The target is a bacterial plasmid stabilization system protein, or possibly one domain of it, and the binder is a nanobody.

Target sequence: MRKLVWDSSFKHAFKKHTKNNQKLKELIFTAVDELAKDPFQAKLKTHKLSGQLKGLWACWVEYDCRIIFTFEYDKETNEEIIVLIDLGTHDEVY

Starting nanobody: EVQLVESGGGLVQAGGSLRLSCAASGSIENVLFVGWYRQAPGKQRVVVASIFLLGGITYSNSVKGRFTISRDNAKNTVYLQMNSLKPEDTAVYYCWLRQTRGLQYWGQGTQVTVSS

Co-folded model of the target and the binder:
């Protein structure tokens, strides 16, 4: 499993999107757990982004929710880590 | 590396308006936040308004309804439209940009002074 870090931007987006939405909160936690296990599982539909988001990745949470993240390299531990950046709808991301 | 240059500050009467601009140059990719902070005399620098990576916007409670943040990606410029200005809005306003990998940059600041 890769180490996974919640950037402050992701924490902000999480609170905003899951306010009064317990089901989405659980779906996001599930997607984050699966991302840590293997970010390239078919069900996550992980893909690179383009344009203004070039260099970042997206994965599926549900129909209209994506996790935006990036891979970073920790030179001290020689490990690739996953940094969660944002949450967005299909139209916000694409 | 990113450089930020603010402009548009000045002296204005209470109730007036100003528009601040922040022009960004250099390697402006993967911007997680861009926005405005201000520092009043003798106080800590505090957030005024931010634009997140996906376009979400937040305002501090003290400026909601009076200030509008926007950006023009073609010009790599962020704006702060400040309406209904009050003496308590007097501060140095700083542009702030944060990228991935913990990189962040500040402008030199532009003074805004609101007279009664």
């Amino acid at each position: 499993m890769r180490k996974l870090v919640w950037d402050s931007s992701f924490k902000h987006a999480f609170k905003k999107h899951t306010k009064n939405n317990q089901k989405l909160k659980e779906l996001i936690f599930t997607a984050v757990d699966e991302l840590a296990k293997d970010p390239f599982q078919a069900k996550l539909k992980t893909h690179k982004l383009s344009g203004q988001l070039k260099g970042l990745w997206a994965c599926w949470v549900e129909y209209d929710c994506r996790i935006i993240f990036t891979f970073e390299y920790d030179k001290e531990t020689n490990e690739e880590i996953i940094v969660l950046i944002d949450l967005g709808t299909h139209d916000e991301v694409y | 590396e990113v450089q930020l240059v603010e402009s548009g500050g000045g002296l204005v009467q209470a109730g007036g308006s100003l528009r601040l601009s922040c022009a960004a140059s250099g390697s402006i990719e993967n911007v997680l936040f861009v926005g405005w902070y201000r520092q009043a005399p003798g106080k800590q620098r505090v957030v005024v308004a931010s634009i997140f990576l996906l376009g979400g916007i937040t305002y501090s409670n003290s400026v909601k309804g009076r200030f509008t943040i926007s950006r023009d990606n073609a010009k790599n410029t962020v704006y702060l439209q400040m309406n209904s200005l009050k003496p308590e809005d007097t501060a140095v306003y700083y542009c702030w940009l944060r990228q991935t990998r913990g990189l962040q940059y500040w402008g030199q600041g532009t003074q805004v002074t609101v007279s009664s």

The site spans target helices, strands and loops, mixing greasy side chains (L53, I85) with acidic (D7, E72, D86, E92) and basic ones (H12, K16). Structures are computed, and every effect comes from scoring a modelled interface, without measurement.

Each step alters the template, the best nanobody so far, numbered sequentially rather than by an antibody scheme. The starting template has no reliably modelled binding position.

What does N30D/F52M/L53G/L54F do?

Prediction: It ranks worse. Neither version docks convincingly, so contacts cannot explain the effect of these CDR1 and CDR2 substitutions.

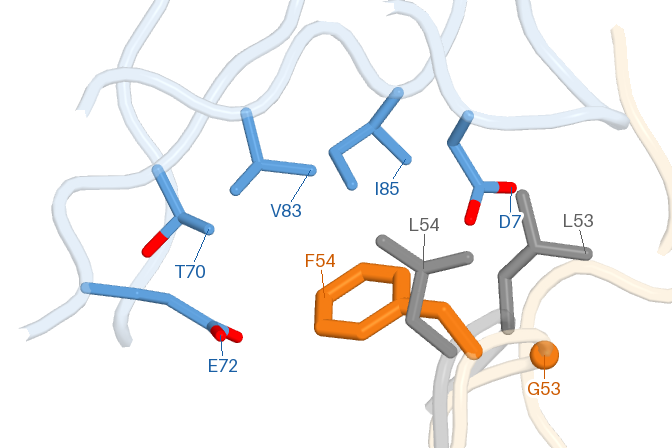
Superposed models show L54F/L53G near target E72 and I85, with old side chains gray, new ones orange and target residues blue. In every panel, a dashed line is a polar contact in that particular model; the text counts only contacts that most of the models share.

How does L32F/F52M/L53K/R101N compare?

Prediction: Affinity is expected to decrease. With all three CDR loops altered, the placement stays uncertain and the cause unclear.

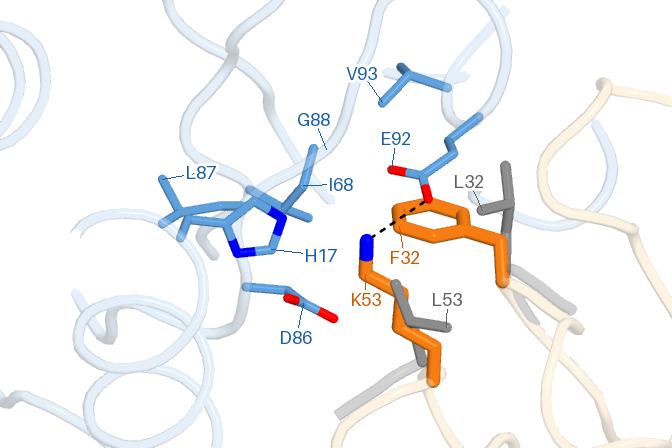
Superposed models show L32F/L53K near target I68, D86 and E92.

What about L54Y/R98K/T100N?

Prediction: These substitutions are expected to hurt. An aromatic ring in CDR2 and two polar swaps in CDR3 leave no trustworthy contacts to interpret.

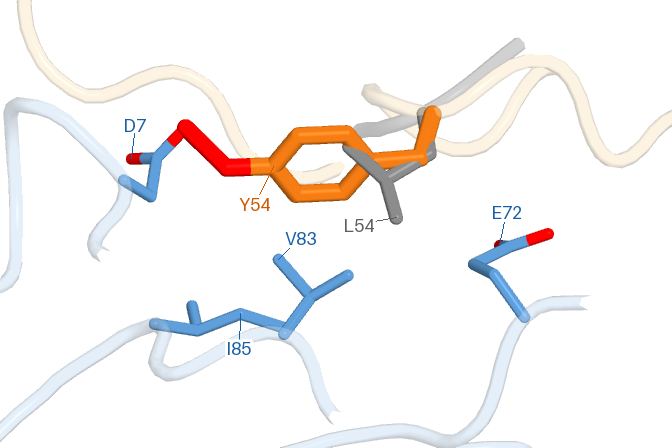
Superposed models show L54Y near target D7, E72 and I85.

What follows from N30R/F52G/T58E/T100V?

Prediction: The design ranks better and becomes the template. A defined interface appears. In CDR1, R30 lies against target G55 and L56, hydrogen-bonds to target T70 and forms a salt bridge with target E72. V100 in CDR3 meets target I85, while in CDR2, E58 grazes target H12 and G52 makes no lasting contact. Charge pairing and greasy packing plausibly help, though no substitution is isolated.

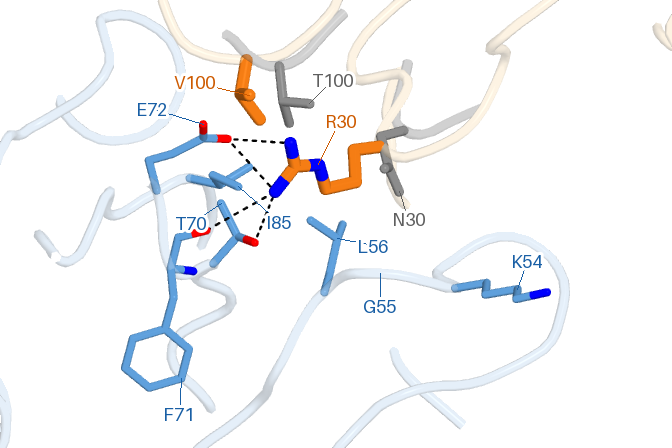
N30R/T100V is shown with target L56, T70, E72 and I85.

What happens with R30H/L53I/V100T?

Prediction: The ranking is about level, and the template stays. H30 remains against target G55 and L56 but loses arginine's bonds to target T70 and E72. The binder's T100 and R101 now bond to that glutamate, perhaps compensating. I53 covers target L53 and L56 as leucine did.

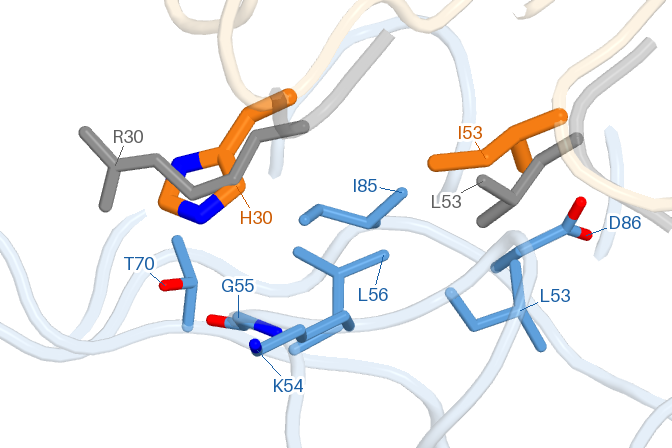
R30H/L53I is shown with target L53, G55 and L56.

Where does L32I/L53D/R98Y lead?

Prediction: Modelled binding is far weaker, and the docking becomes unreliable. In the template, L32 touches target I85, binder L53 rests on target L53 and L56, and R98 pairs with target D7. Placing aspartate against two leucines is a plausible cost, since burying charge is unfavorable.

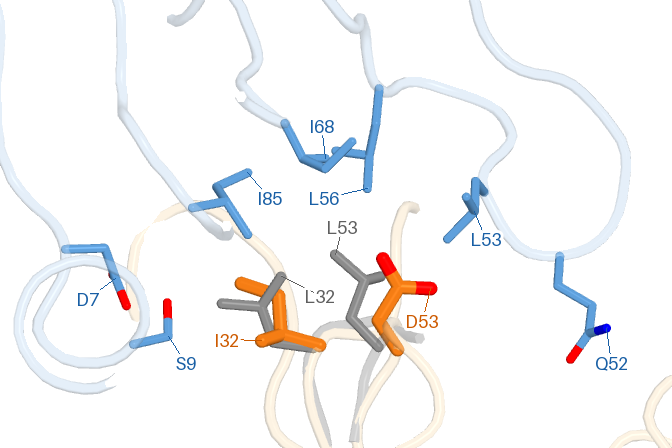
Superposed models show L53D/L32I near target L53, L56 and I85.

What is the effect of L32D/V100T/R101G/G102E?

Prediction: Predicted affinity decreases sharply, with no dependable placement. Binder L32 and V100 had both covered target I85, and R101 lay along target E72 and V83. Since T100 was tolerated earlier, suspicion falls more on the others, including two new acids near an already acidic surface.

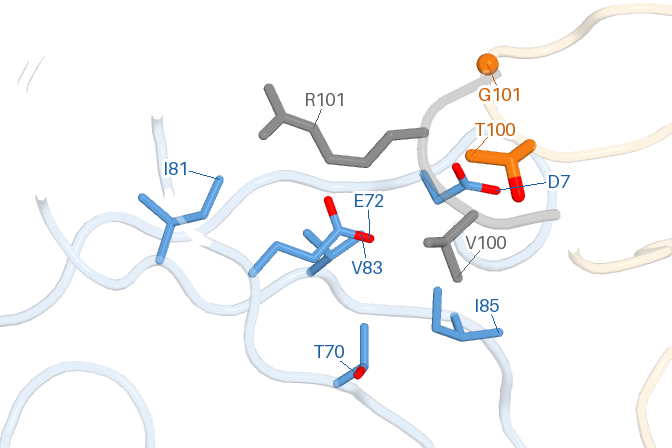
R101G/V100T is shown with target E72, V83 and I85.

How does E29Y/R30S/L53W/G102S fare?

Prediction: It ranks far worse, and the model cannot place it securely. Serine is too short and uncharged to reproduce R30's salt bridge with target E72, and tryptophan may crowd target L53 and L56. Binder positions 29 and 102 had little or no contact to lose.

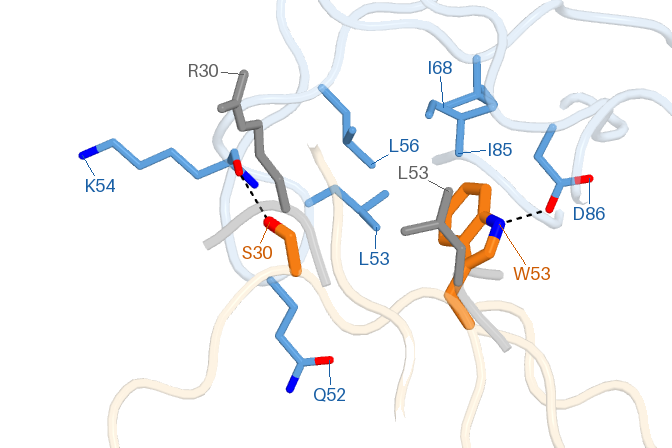
L53W/R30S is shown with target L53, K54 and L56.

And L32T/F33Y/L53R?

Prediction: Much weaker binding is expected, with no clear docking. All three add polarity where the template packs: L32 on target I85, F33 on target S9 and binder L53 on the target's leucine pair. Poorer greasy contact is a likely explanation.

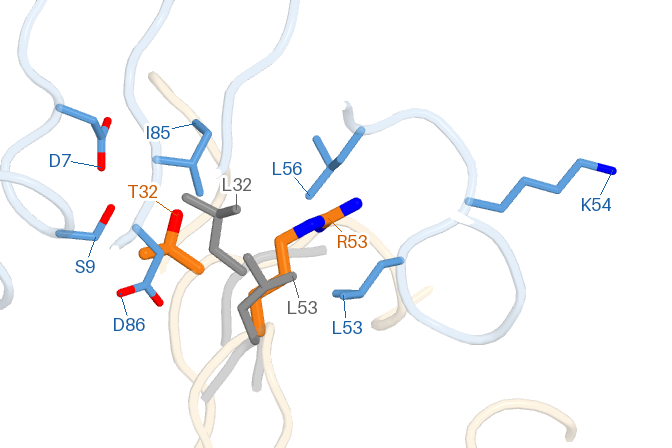
L53R/L32T is shown with target L53, L56 and I85.

What does E29L/L53I/G56R bring?

Prediction: Computed affinity increases, making this the new template. Where glycine made no steady contact, R56 in CDR2 forms salt bridges with target D86 and E92 and hydrogen-bonds to the backbone of target L87. I53 keeps the leucine contacts and also reaches target D86, while position 29 still has no stable partner. Arginine's fit to the acidic patch probably matters most, although it was not tested alone.

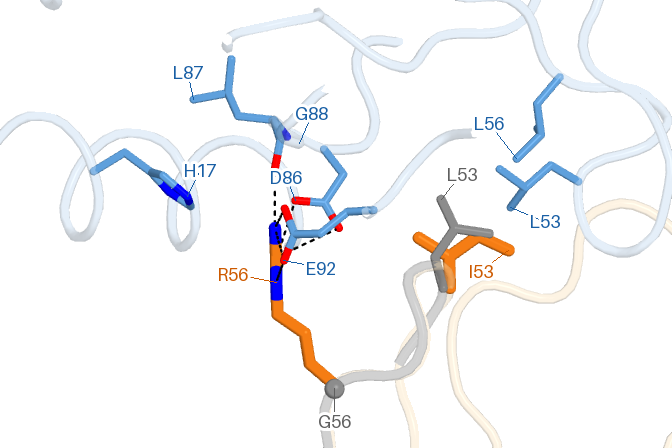
L53I/G56R is shown with target L53, D86, L87 and E92.

What comes of R30Y/L32M/L54I/R101K?

Prediction: The design ranks far lower and has no convincing placement. Tyrosine cannot keep R30's charge pairing with target E72. The milder swaps may disturb the fit of L32 against target I85, L54 against target L53, D86 and E92, and R101 against target I81 and V83.

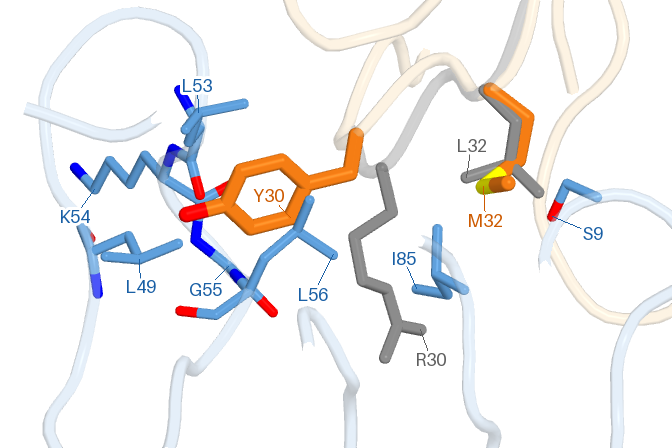
Superposed models show R30Y/L32M near target G55, L56 and I85.

How about R56Y/V100E/R101G/G102N?

Prediction: These substitutions are expected to hurt badly, leaving the docking uncertain. Y56 lacks the charge that paired with target D86 and E92. E100 puts an acid where valine touched target E72 and I85, which could add repulsion.

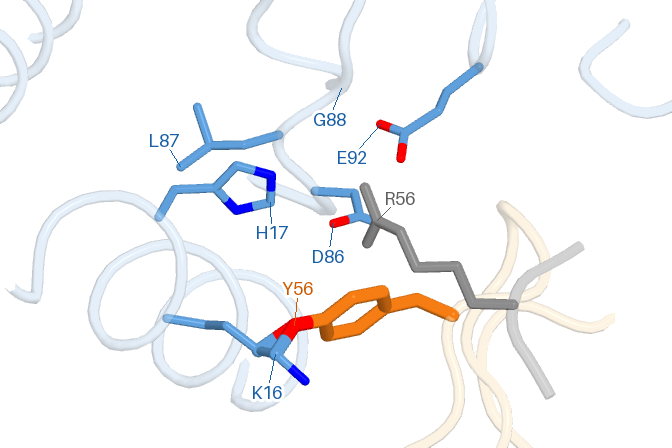
R56Y is shown with target D86, L87 and E92.

What changes with R30E/L32F/E58H?

Prediction: Predicted binding is weaker. None of the new residues holds a steady contact, so R30's bonds to target T70, F71 and E72 disappear, along with L32's packing on target I85. Reversing the charge beside target E72 may contribute, and the CDR2 contacts also shift.

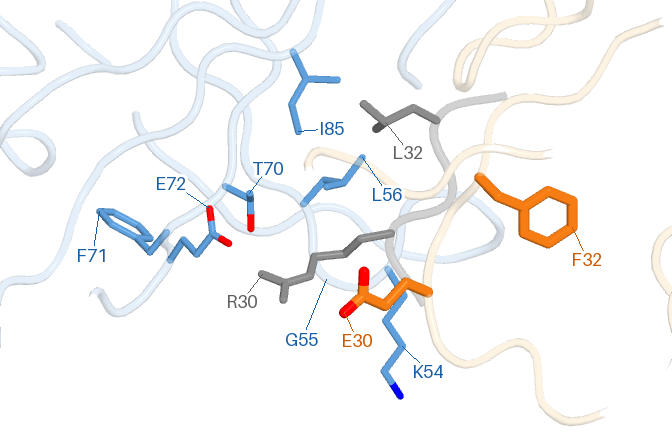
R30E/L32F is shown with target T70, E72 and I85.

What results from F33T/I57T/V100L/R101G?

Prediction: Little changes in the ranking, so the template is kept. T33 loses the contact with target S9, G101 loses those with target D7, I81 and V83, and position 57 remains without a partner. L100 settles on target T70 and E72, I53 reaches target I85, and R30 finds new backbone hydrogen bonds. These rearrangements may offset the losses.

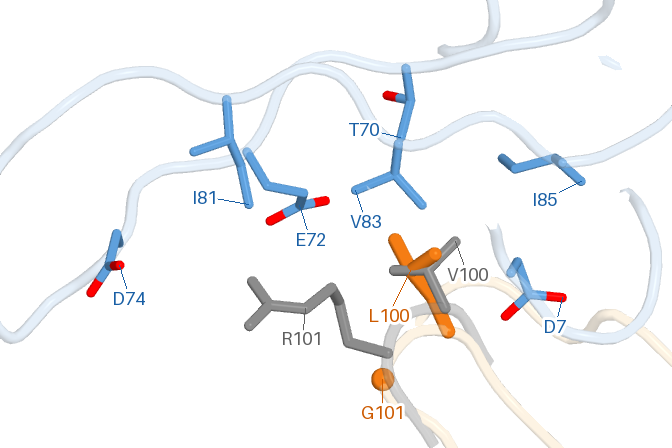
V100L/R101G is shown with target T70, E72 and V83.

What does R98Y/Q99K/G102D do?

Prediction: Modelled binding is stronger, and these CDR3 substitutions join the template. Y98 trades arginine's salt bridge with target D7 for a hydrogen bond and packing on that residue. D102 takes over from R98 in hydrogen-bonding to target S8, while K99 has no steady contact. Elsewhere, E58 engages target H12 and K16, and R30 loses several contacts. R98Y also appeared in a far worse variant, so its value may depend on its companions.

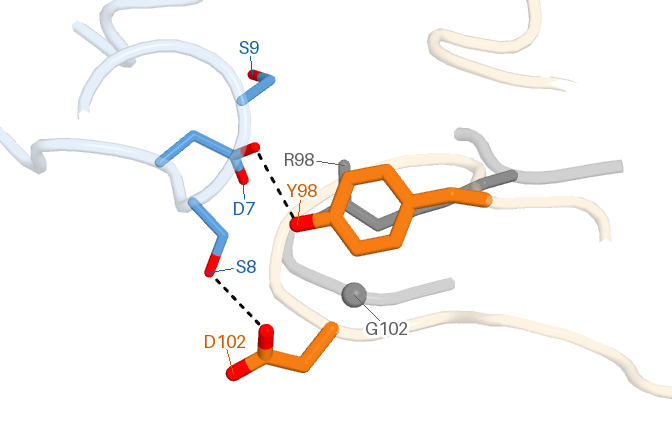
R98Y/G102D is shown with target D7, S8 and S9.

How does F33Y/L54M/R101K turn out?

Prediction: Predicted affinity decreases greatly. Y33 still meets target S9, and M54 extends leucine's contacts to target G88, E92 and V93. K101 keeps the backbone hydrogen bond to target D7 but loses the salt bridge with target E72 and packing on target V83, while E58 loses packing on target H12 and K16. These losses may matter, but G101 was tolerated earlier, so they do not fully explain the drop.

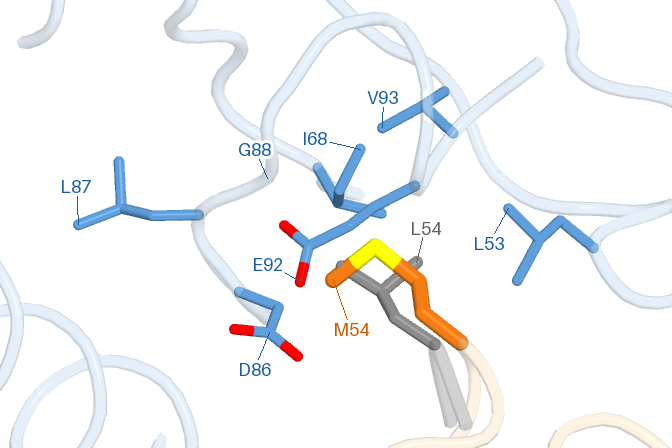
L54M is shown with target L53, D86, E92 and V93.

The best design overall combines N30R/F52G/T58E/T100V, E29L/L53I/G56R and R98Y/Q99K/G102D. It ranks far better than the start, with moderate confidence in its predicted interface.

Final nanobody: EVQLVESGGGLVQAGGSLRLSCAASGSILRVLFVGWYRQAPGKQRVVVASIGILGRIEYSNSVKGRFTISRDNAKNTVYLQMNSLKPEDTAVYYCWLYKVRDLQYWGQGTQVTVSS

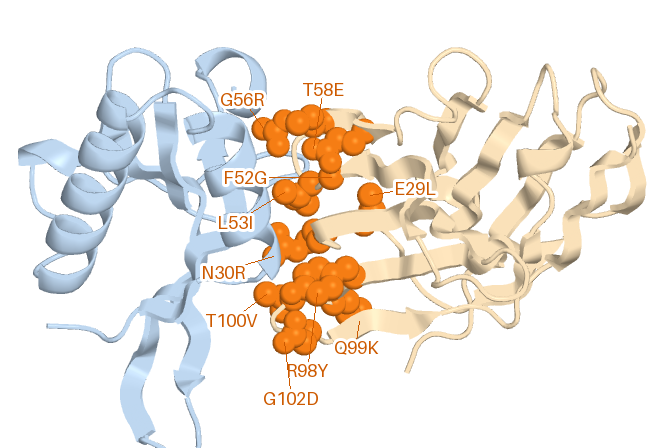
The final complex shows the target in pale blue and the binder in pale orange, with side chains that differ from the start as orange spheres.

What does this target want from a binder?

The predictions favor a greasy center bordered by matched polar groups, though substitutions always came in sets. The center uses binder L32 on target I85, leucine or isoleucine at 53 on target L53, and L54 against target L53 and D86. Around it, R56 bridges target D86 and E92, E58 pairs with target K16 and H12, and Y98 and D102 hydrogen-bond to target D7 and S8. F33 on target S9 and R101 on target E72 and V83 contribute contacts but appear replaceable in some settings. Arginine or histidine suits position 30, although it is less prominent in the final interface.

The predictions discourage charged or bulky residues at 53, replacing L32 or R56, and acids at 30 or 100, near target E72. Even conservative swaps deserve caution, since F33Y and R101K appear only in much lower-ranked designs.